Scientist: How does a nanobody grip a surface where hydrophobic side chains and exposed backbone lie among charged groups? The target is a glyoxalase/bleomycin resistance/extradiol dioxygenase family protein from Paenibacillaceae. Numbering is sequential along each chain, not by an antibody scheme.

Target: MAEFYPMPMFVKLNVRDLEKSVKWYREAVGFEAVFVMQGMAHLRGAKYQDVMLLAGGAADEEKGIGVVINFSTDDIESLADQARNAKAEIVEGPVIRPWNAKELVIQDIDGYIITFSAPIDIHKKFDEAIDGIR

Starting nanobody: QVQLVESGGGSVQAGGSLRLSCAASGYTSSIRLVAWFRQAPGKGDERVAVIHTVIGGTNYADSVKGRFTISQDNAKNTVYLQMNSLKPEDTALYYCASRKYGGGPGEYPNWGQGTQVTVSS

Structure prediction before any mutation:
Amino acid sequence: MAEFYPMPMFVKLNVRDLEKSVKWYREAVGFEAVFVMQGMAHLRGAKYQDVMLLAGGAADEEKGIGVVINFSTDDIESLADQARNAKAEIVEGPVIRPWNAKELVIQDIDGYIITFSAPIDIHKKFDEAIDGIR
Amino acid sequence: QVQLVESGGGSVQAGGSLRLSCAASGYTSSIRLVAWFRQAPGKGDERVAVIHTVIGGTNYADSVKGRFTISQDNAKNTVYLQMNSLKPEDTALYYCASRKYGGGPGEYPNWGQGTQVTVSS
């Protein structure tokens, strides 16, 4: 009997221009539309890494305050190259962090902050990774 | 509306240092990104550094990485560009730009008027 897994989780984002955001996510970070309907696009970058884009909301509304969306990747250098080629706003990285991660921080066209993380040592557990900084 | 005023430009010998300031006033709550651009004679604009004023992330052009440092003082609504180990090819008009969100890649709706940096041999 298969165990119930409460994952995957995904986020829903209100965006100012659905068509532009779908294009940006595809070109900048490799998220492809799984399906599109009026006012909504469901995107996927990898297994368990979905984003739903929703048209609507006020054009002048600030977006992404107090939230950073974090995804994992196993090839952060290729992702950074893709983002650079798409002229995405790379806020920081790729940069090495003290918690066994290399990170790339990107702002999307609505202002949502997305971090992609890759482990440096795939065999190190989280507690081992942070022992040297606590 | 946001106003940006650059200062700190001037002439310096190669190997020297300068610190540029970009003071923001007006509707500064609309600022999330501040970038320094430069335009050398006969060349297009080059973005040399950018800072996200809320999360603090920074990014640099390869041509200045390791020599230039962008930083901010949010209490003064000011962003700085520390330029070390200056070379004659750094000679340019330097200007800051700001944006919140939107626009096409690389487009900034707010620009300062610029400050000249001249690096002599």
């Amino acid at each position: 009997m298969a165990e119930f897994y409460p994952m995957p989780m995904f986020v829903k984002l209100n965006v100012r221009d659905l068509e532009k955001s779908v294009k940006w996510y595809r070109e900048a970070v490799g998220f492809e539309a799984v399906f599109v309907m009026q006012g909504m696009a469901h995107l996927r970058g990898a297994k368990y890494q979905d984003v739903m884009l929703l048209a609507g909301g006020a054009a002048d509304e600030e977006k992404g305050i107090g939230v950073v969306i974090n995804f994992s990747t196993d090839d952060i250098e290729s992702l950074a190259d893709q983002a650079r080629n798409a002229k995405a706003e790379i806020v920081e990285g790729p940069v090495i962090r003290p918690w066994n991660a290399k990170e790339l921080v990107i702002q999307d066209i609505d202002g949502y902050i997305i971090t992609f993380s890759a482990p440096i040592d795939i065999h190190k557990k989280f507690d081992e990774a942070i022992d040297g900084i606590r | 509306q946001v106003q940006l005023v650059e200062s700190g430009g001037g002439s310096v010998q190669a190997g020297g240092s300068l610190r540029l300031s970009c003071a923001a006033s007006g509707y500064t709550s609309s600022i999330r990104l501040v970038a320094w651009f430069r335009q050398a004679p006969g060349k297009g604009d080059e973005r040399v550094a950018v800072i996200h004023t809320v999360i603090g992330g920074t990014n640099y052009a390869d041509s200045v990485k390791g020599r230039f440092t962008i930083s901010q003082d949010n209490a003064k609504n000011t962003v700085y560009l520390q330029m070390n180990s200056l070379k004659p090819e750094d000679t340019a008009l330097y200007y800051c730009a700001s944006r919140k969100y939107g626009g096409g890649p690389g487009e900034y709706p707010n620009w300062g008027q610029g400050t000249q940096v001249t690096v002599s041999s």

Colleague: It has to cover the hydrophobic patches without leaving polar groups unpartnered. Every structure and outcome here is computed, with nothing measured in a lab. Each mutant is compared with the template, the best design so far.

Scientist: Take V50I with Y101E. Binder Val50 in CDR2 grazes target Glu89 and Ile90, while Tyr101 in CDR3 lies against target Arg16, Asp110 and Gly111.

Colleague: Predicted affinity decreases, and no reliable pose emerges. Swapping a ring for a carboxylate near target Asp110 may be costly, but the edits can't be separated.

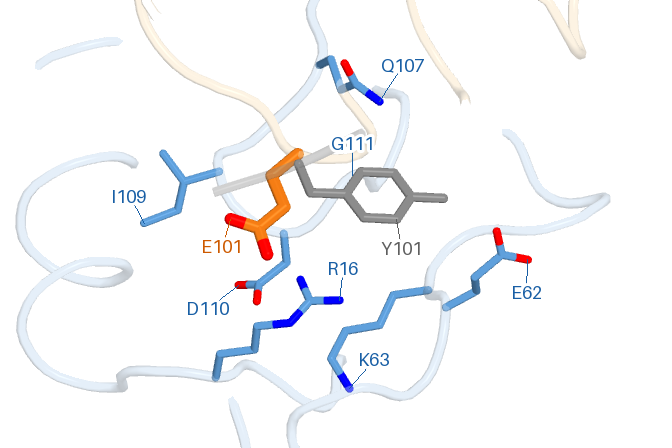
Y101E near target Arg16, Asp110 and Gly111, with the old side chain gray, the new one orange and target residues blue. Throughout, dashed lines are the polar contacts of just the one model drawn; a bond that most other predictions lack is treated as absent in the text.

Scientist: What about L33N, R99K and P105A? Binder Leu33 in CDR1 rests on target Glu89. In CDR3, Arg99 forms a salt bridge with that glutamate, and Pro105 touches target Lys87.

Colleague: The calculation strongly favors this mutant, which becomes the template. Asn33 hydrogen-bonds to target Gln107, Lys99 keeps the salt bridge, and Ala105 pairs backbones with target Lys87, plausibly through the amide hydrogen proline lacks. Binder Gly102 and Tyr108 gain hydrogen bonds to target Gln107 and Glu89 respectively, though binder His52 and Lys100 lose polar contacts. The credit belongs to the set.

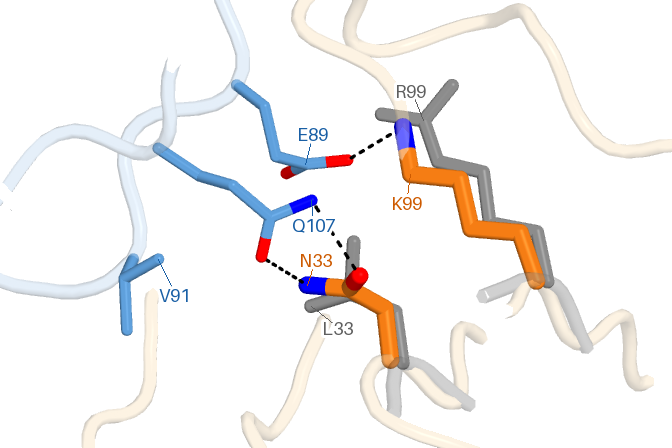
L33N and R99K with target Glu89, Val91 and Gln107.

Scientist: And G57L? Binder Gly57 in CDR2 only brushes target Val91 and Glu92.

Colleague: It is disfavored by the calculation. Leucine packs against those residues and target Val105, but binder Ile55 leaves target Val91, and CDR3 loses hydrogen bonds to target Gln107 and Trp24. The added bulk may shift the whole binder.

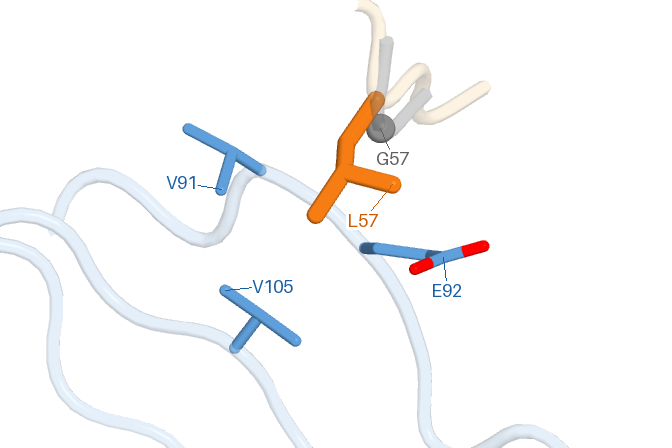
G57L with target Val91, Glu92 and Val105.

Scientist: Consider N33H, G57M and G103Q. Binder Asn33 bonds to target Gln107, and Gly57 skims target Val91 and Glu92. Gly103 in CDR3 uses its backbone to hydrogen-bond with target Trp24 and the Glu89 backbone.

Colleague: Predicted affinity decreases sharply, with no trustworthy pose. Every edit adds bulk, so crowding is plausible, though its source is unclear.

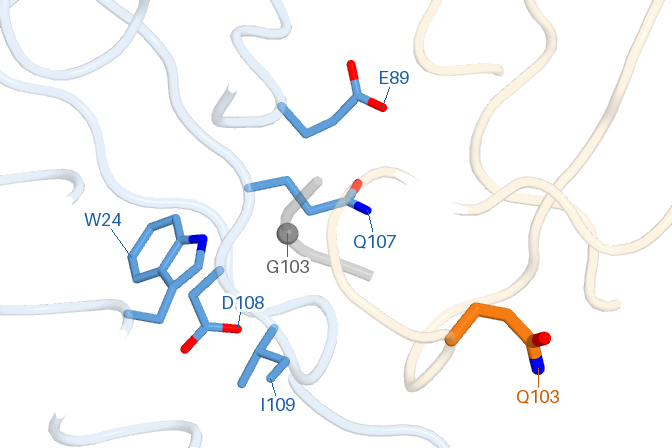
G103Q, laid onto the template's pose, near target Trp24, Glu89 and Ile109.

Scientist: How does N59Y fare? Binder Asn59 in CDR2 touches target Ile90 and hydrogen-bonds to its backbone.

Colleague: The calculation disfavors it. Tyrosine keeps the packing without the hydrogen bond, and binder Gly102 and Gly103 lose bonds too. The small amide probably helps position the binder.

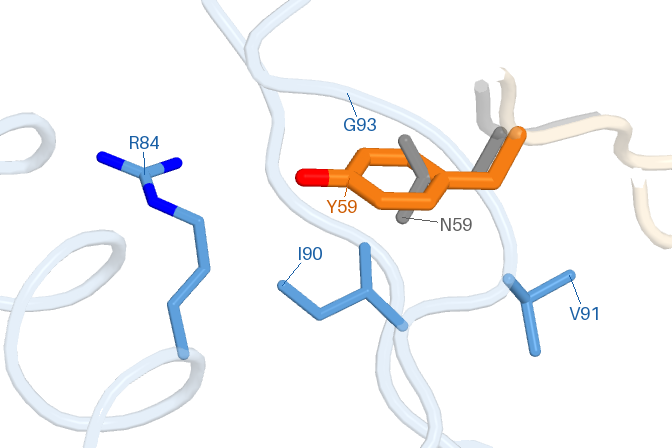
N59Y beside target Ile90 and Val91.

Scientist: Suppose N33L alone restores leucine, where binder Asn33 bonds to target Gln107?

Colleague: Predicted affinity decreases. Leucine returns to target Glu89. Binder His52 bonds to target Gln107 instead, while Gly102 and Gly103 lose backbone hydrogen bonds. This isolates a contribution from Asn33, perhaps in keeping CDR3 seated.

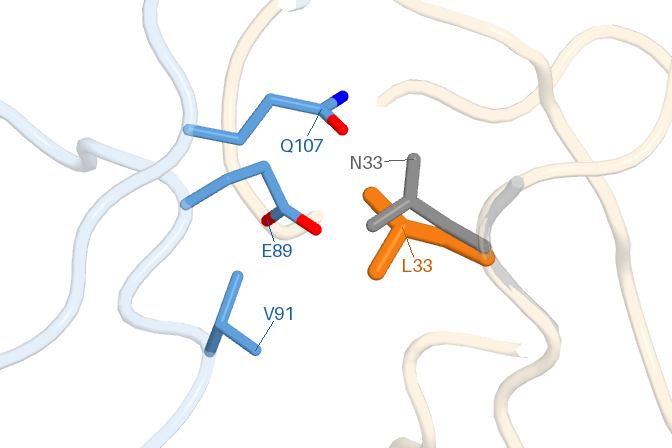
N33L with target Glu89, Val91 and Gln107.

Scientist: Now K99E with G103E. Binder Lys99 pairs with target Glu89, and the Gly103 backbone bonds to target Glu89 and Trp24.

Colleague: That pair is heavily disfavored by the calculation, and its placement is uncertain. Both new carboxylates would sit near target Glu89, so repulsion is likely, possibly with crowding.

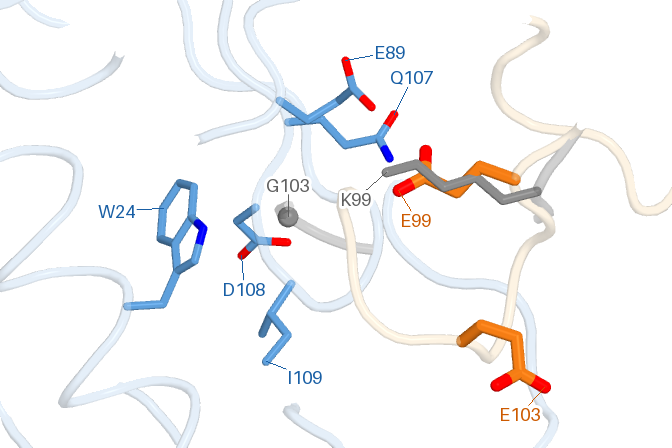
G103E and K99E, laid onto the template's pose, near target Trp24, Glu89 and Asp108.

Scientist: What does G104Y do? Binder Gly104 in CDR3 makes only glancing contact with target Lys87 and Glu89.

Colleague: Predicted affinity increases, and the template takes this edit. Tyrosine settles against target Trp24 and Ile109, while binder His52 gains contact with target Ile113. The ring probably covers hydrophobic surface that glycine leaves open.

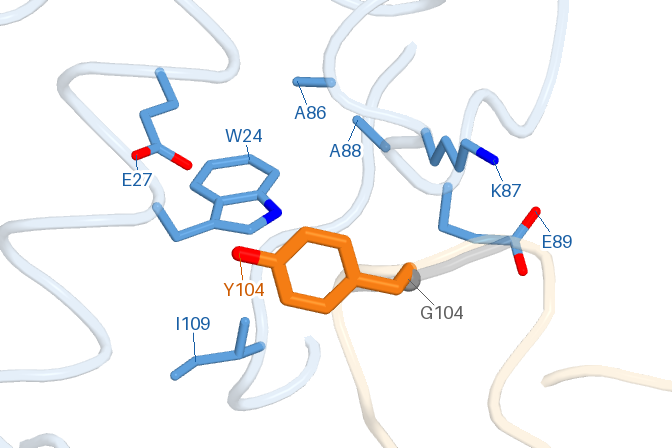
G104Y with target Trp24, Lys87 and Ile109.

Scientist: And V54I? Binder Val54 in CDR2 has no consistent contact with the target.

Colleague: Predicted affinity is essentially unchanged, so valine stays. Isoleucine finds no lasting partner either, which presumably explains the indifference.

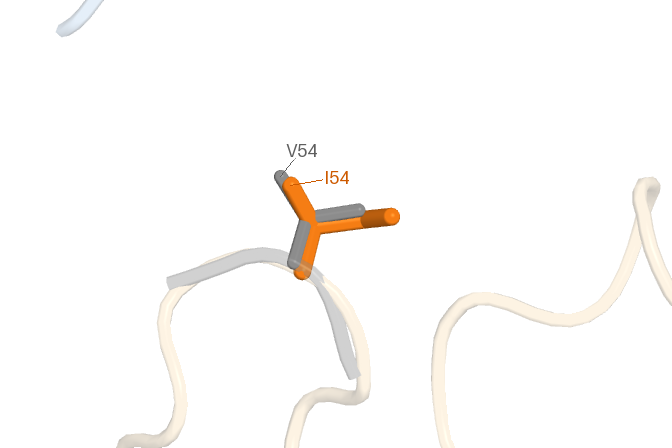
V54I, with no target residue close enough to be drawn.

Scientist: Take Y104G with A105P. Binder Tyr104 lies on target Trp24 and Ile109, and Ala105 pairs backbones with target Lys87.

Colleague: The calculation strongly disfavors this mutant. Glycine merely grazes target Lys87, and proline touches it without the hydrogen bond. Binder Gly102 and Gly103 also lose backbone bonds, suggesting that the neighboring stretch loosens.

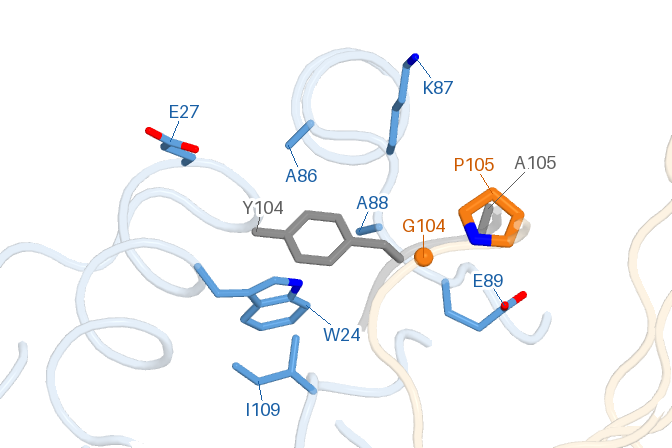
Y104G and A105P near target Trp24, Lys87 and Ile109.

Scientist: What of R32S, G103K and A105L? Binder Arg32 in CDR1 forms a salt bridge with target Glu62. The Gly103 backbone bonds to target Trp24 and Glu89, and that of Ala105 to target Lys87.

Colleague: There is a large decrease in predicted affinity and no dependable pose. Serine cannot form the salt bridge, and the larger side chains may crowd CDR3, but blame can't be assigned.

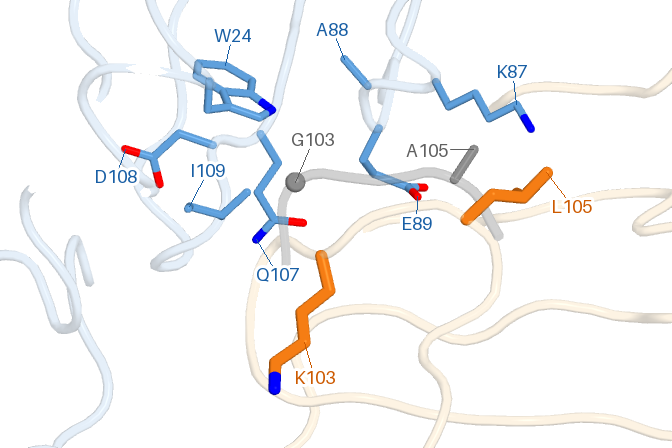
G103K and A105L near target Trp24, Lys87 and Glu89.

Scientist: How about R32N, N59L and Y104W? Binder Arg32 pairs with target Glu62, Asn59 bonds to the target's Ile90 backbone, and Tyr104 meets target Trp24 and Ile109.

Colleague: Together they are strongly disfavored by the calculation. Asn32 hardly reaches target Glu62, Leu59 only packs against target Ile90, and Trp104 spreads over target Trp24, Ala86, Lys87 and Ala88. Binder Asn33 and Thr58 lose hydrogen bonds to target Gln107 and Val91 respectively. Lost polar anchors may outweigh the new contacts, so tryptophan itself can't be judged.

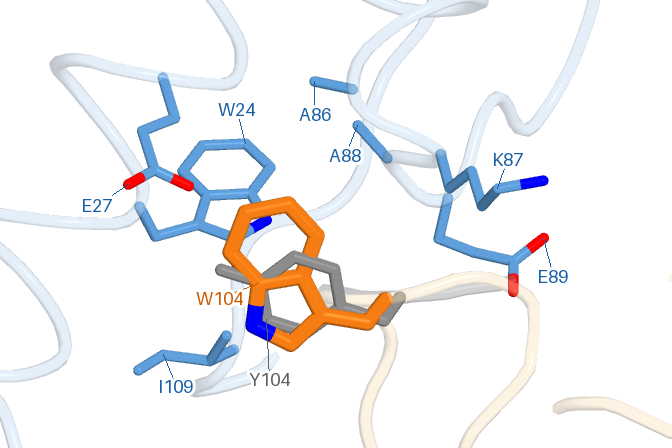
Y104W with target Trp24, Ala86, Lys87 and Ala88.

Scientist: Consider N33L with A105P. Binder Asn33 bonds to target Gln107, and Ala105 to the target's Lys87 backbone.

Colleague: Predicted affinity decreases steeply, and the pose is unresolved. Neither replacement can make the original hydrogen bond. N33L alone costs less on the earlier template, hinting that proline adds a penalty.

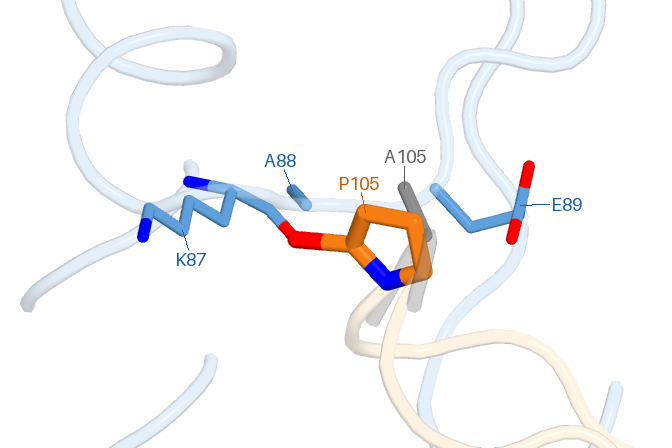
A105P near target Lys87, Ala88 and Glu89.

Scientist: And I55V with A105P? Binder Ile55 in CDR2 covers target Val91 and Ile113, while Ala105 pairs with the target's Lys87 backbone.

Colleague: The calculation disfavors this by a wide margin, offering no convincing pose. Valine may cover less of the hydrophobic patch, but proline's recurrence in large losses makes it the likelier suspect.

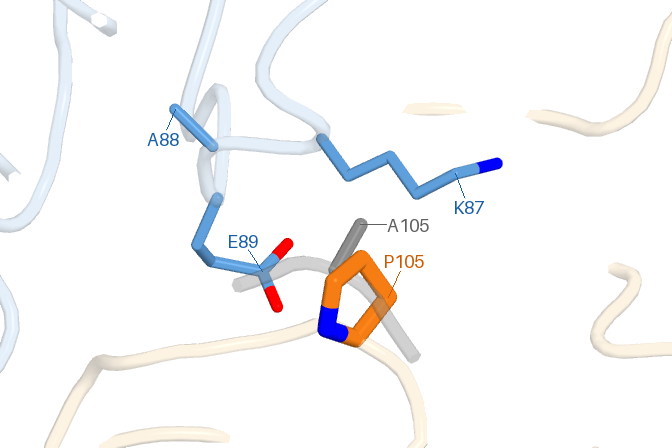
A105P beside target Lys87 and Glu89.

Scientist: What about G103A alone? The backbone of binder Gly103 bonds to target Trp24 and Glu89.

Colleague: Predicted affinity holds about level, and the template keeps glycine. Alanine retains the bond to target Glu89, loses that to Trp24, and packs against target Trp24, Asp108 and Ile109. A methyl group apparently fits, with gains and losses balancing.

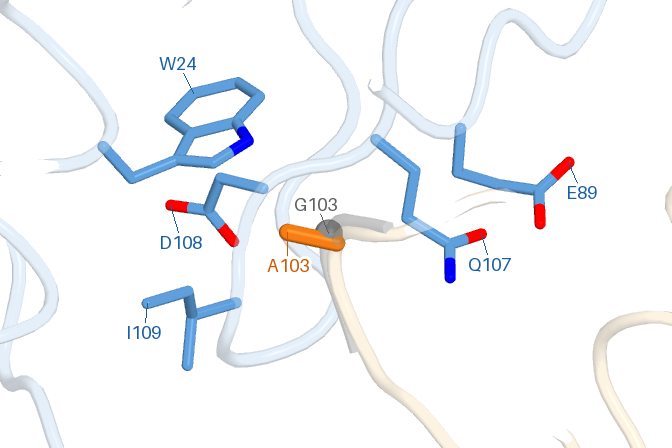
G103A with target Trp24, Glu89, Asp108 and Ile109.

Scientist: And G103L, at that same glycine bonded to target Trp24 and Glu89?

Colleague: Predicted affinity decreases greatly. Leu103 abandons those partners and pairs backbones with target Ile109, which binder Gly102 no longer does. Binder Asn33 and Tyr108 lose their hydrogen bonds too. The space seems too small for leucine, consistent with the losses in mutants carrying glutamine, glutamate or lysine here.

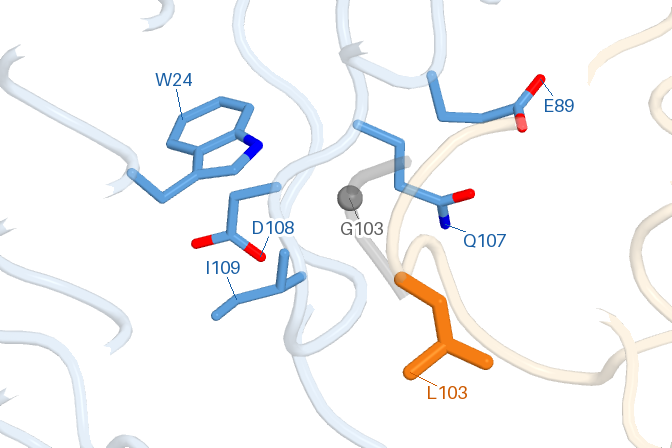
G103L with target Trp24, Glu89 and Ile109.

Scientist: Take K100S with P109D, both in CDR3. Binder Lys100 hydrogen-bonds to the target's Asp60 backbone, and Pro109 has no persistent target contact.

Colleague: The pair is favored by the calculation and joins the template. Neither new residue steadily touches the target, and binder His52 leaves target Ile113, so the contacts don't explain the gain. A change in the loop's preferred shape is possible.

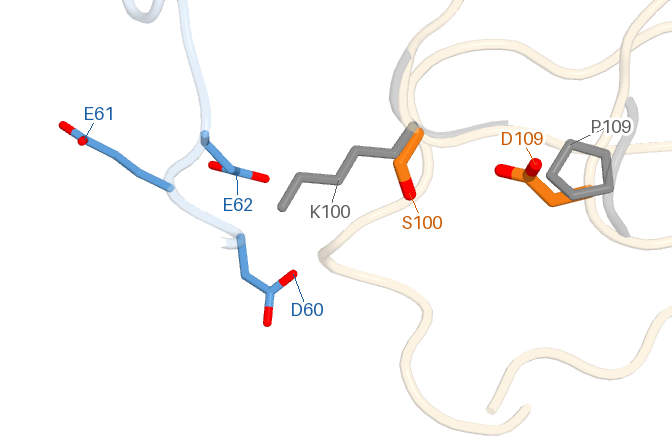
K100S and P109D, with target Asp60, Glu61 and Glu62.

Scientist: What happens with S29V and Y101V? Binder Ser29 in CDR1 brushes target Glu62, and Tyr101 rests against target Arg16 and Asp110.

Colleague: A decrease in predicted affinity follows. Val29 has no stable contact, and Val101 reaches only target Arg16. Binder Gly102 loses its bonds to target Gln107 and Ile109, and Gly103 its bond to target Trp24. The ring may brace the loop, though neither edit is isolated.

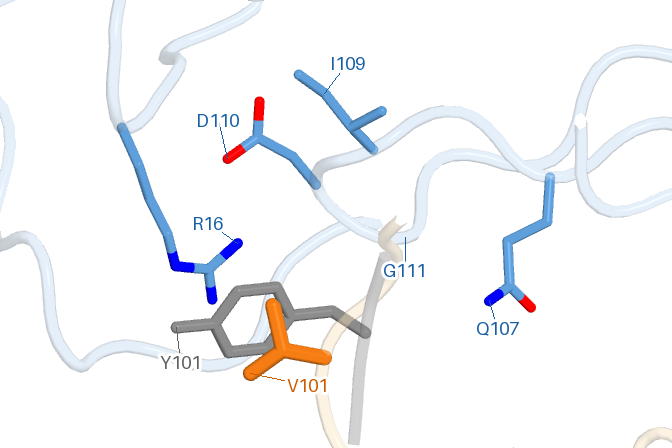
Y101V with target Arg16, Asp110 and Gly111.

Scientist: Which design comes out best overall?

Colleague: The template carrying L33N, R99K, K100S, G104Y, P105A and P109D. Its predicted affinity is far above the starting design's, and its interface is modelled with confidence.

Final nanobody: QVQLVESGGGSVQAGGSLRLSCAASGYTSSIRNVAWFRQAPGKGDERVAVIHTVIGGTNYADSVKGRFTISQDNAKNTVYLQMNSLKPEDTALYYCASKSYGGYAGEYDNWGQGTQVTVSS

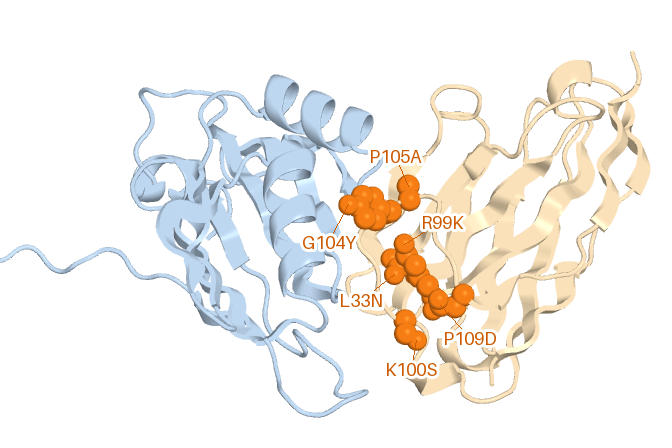
The final complex, with the target pale blue, the binder pale orange and side chains that differ from the start as orange spheres.

Scientist: So what does this target want from a binder?

Colleague: The predictions favor a CDR3 that lays its backbone against the target: Gly102 at target Gln107 and Ile109, glycine or alanine at 103 beside target Glu89, and Ala105 at target Lys87. Tyrosines flank this stretch, binder Tyr101 on target Arg16 and Asp110, and Tyr104 on target Trp24.

They also favor small amides at binder positions 33 and 59, bonding to target Gln107 and the Ile90 backbone. The best model keeps positive charges facing the acids, with binder Lys99 and framework Arg47 at target Glu89, and Arg32 at target Glu62. In CDR2, His52 and Ile55 cover target Val91, while Thr58 pairs with its backbone.

The predictions argue against bulk at binder positions 57 and 103 and, on evidence from combined edits only, against proline at 105, losing the ring at 101, or placing acids near target Glu89. Here, added packing tends to be disfavored when it costs backbone hydrogen bonds across the interface.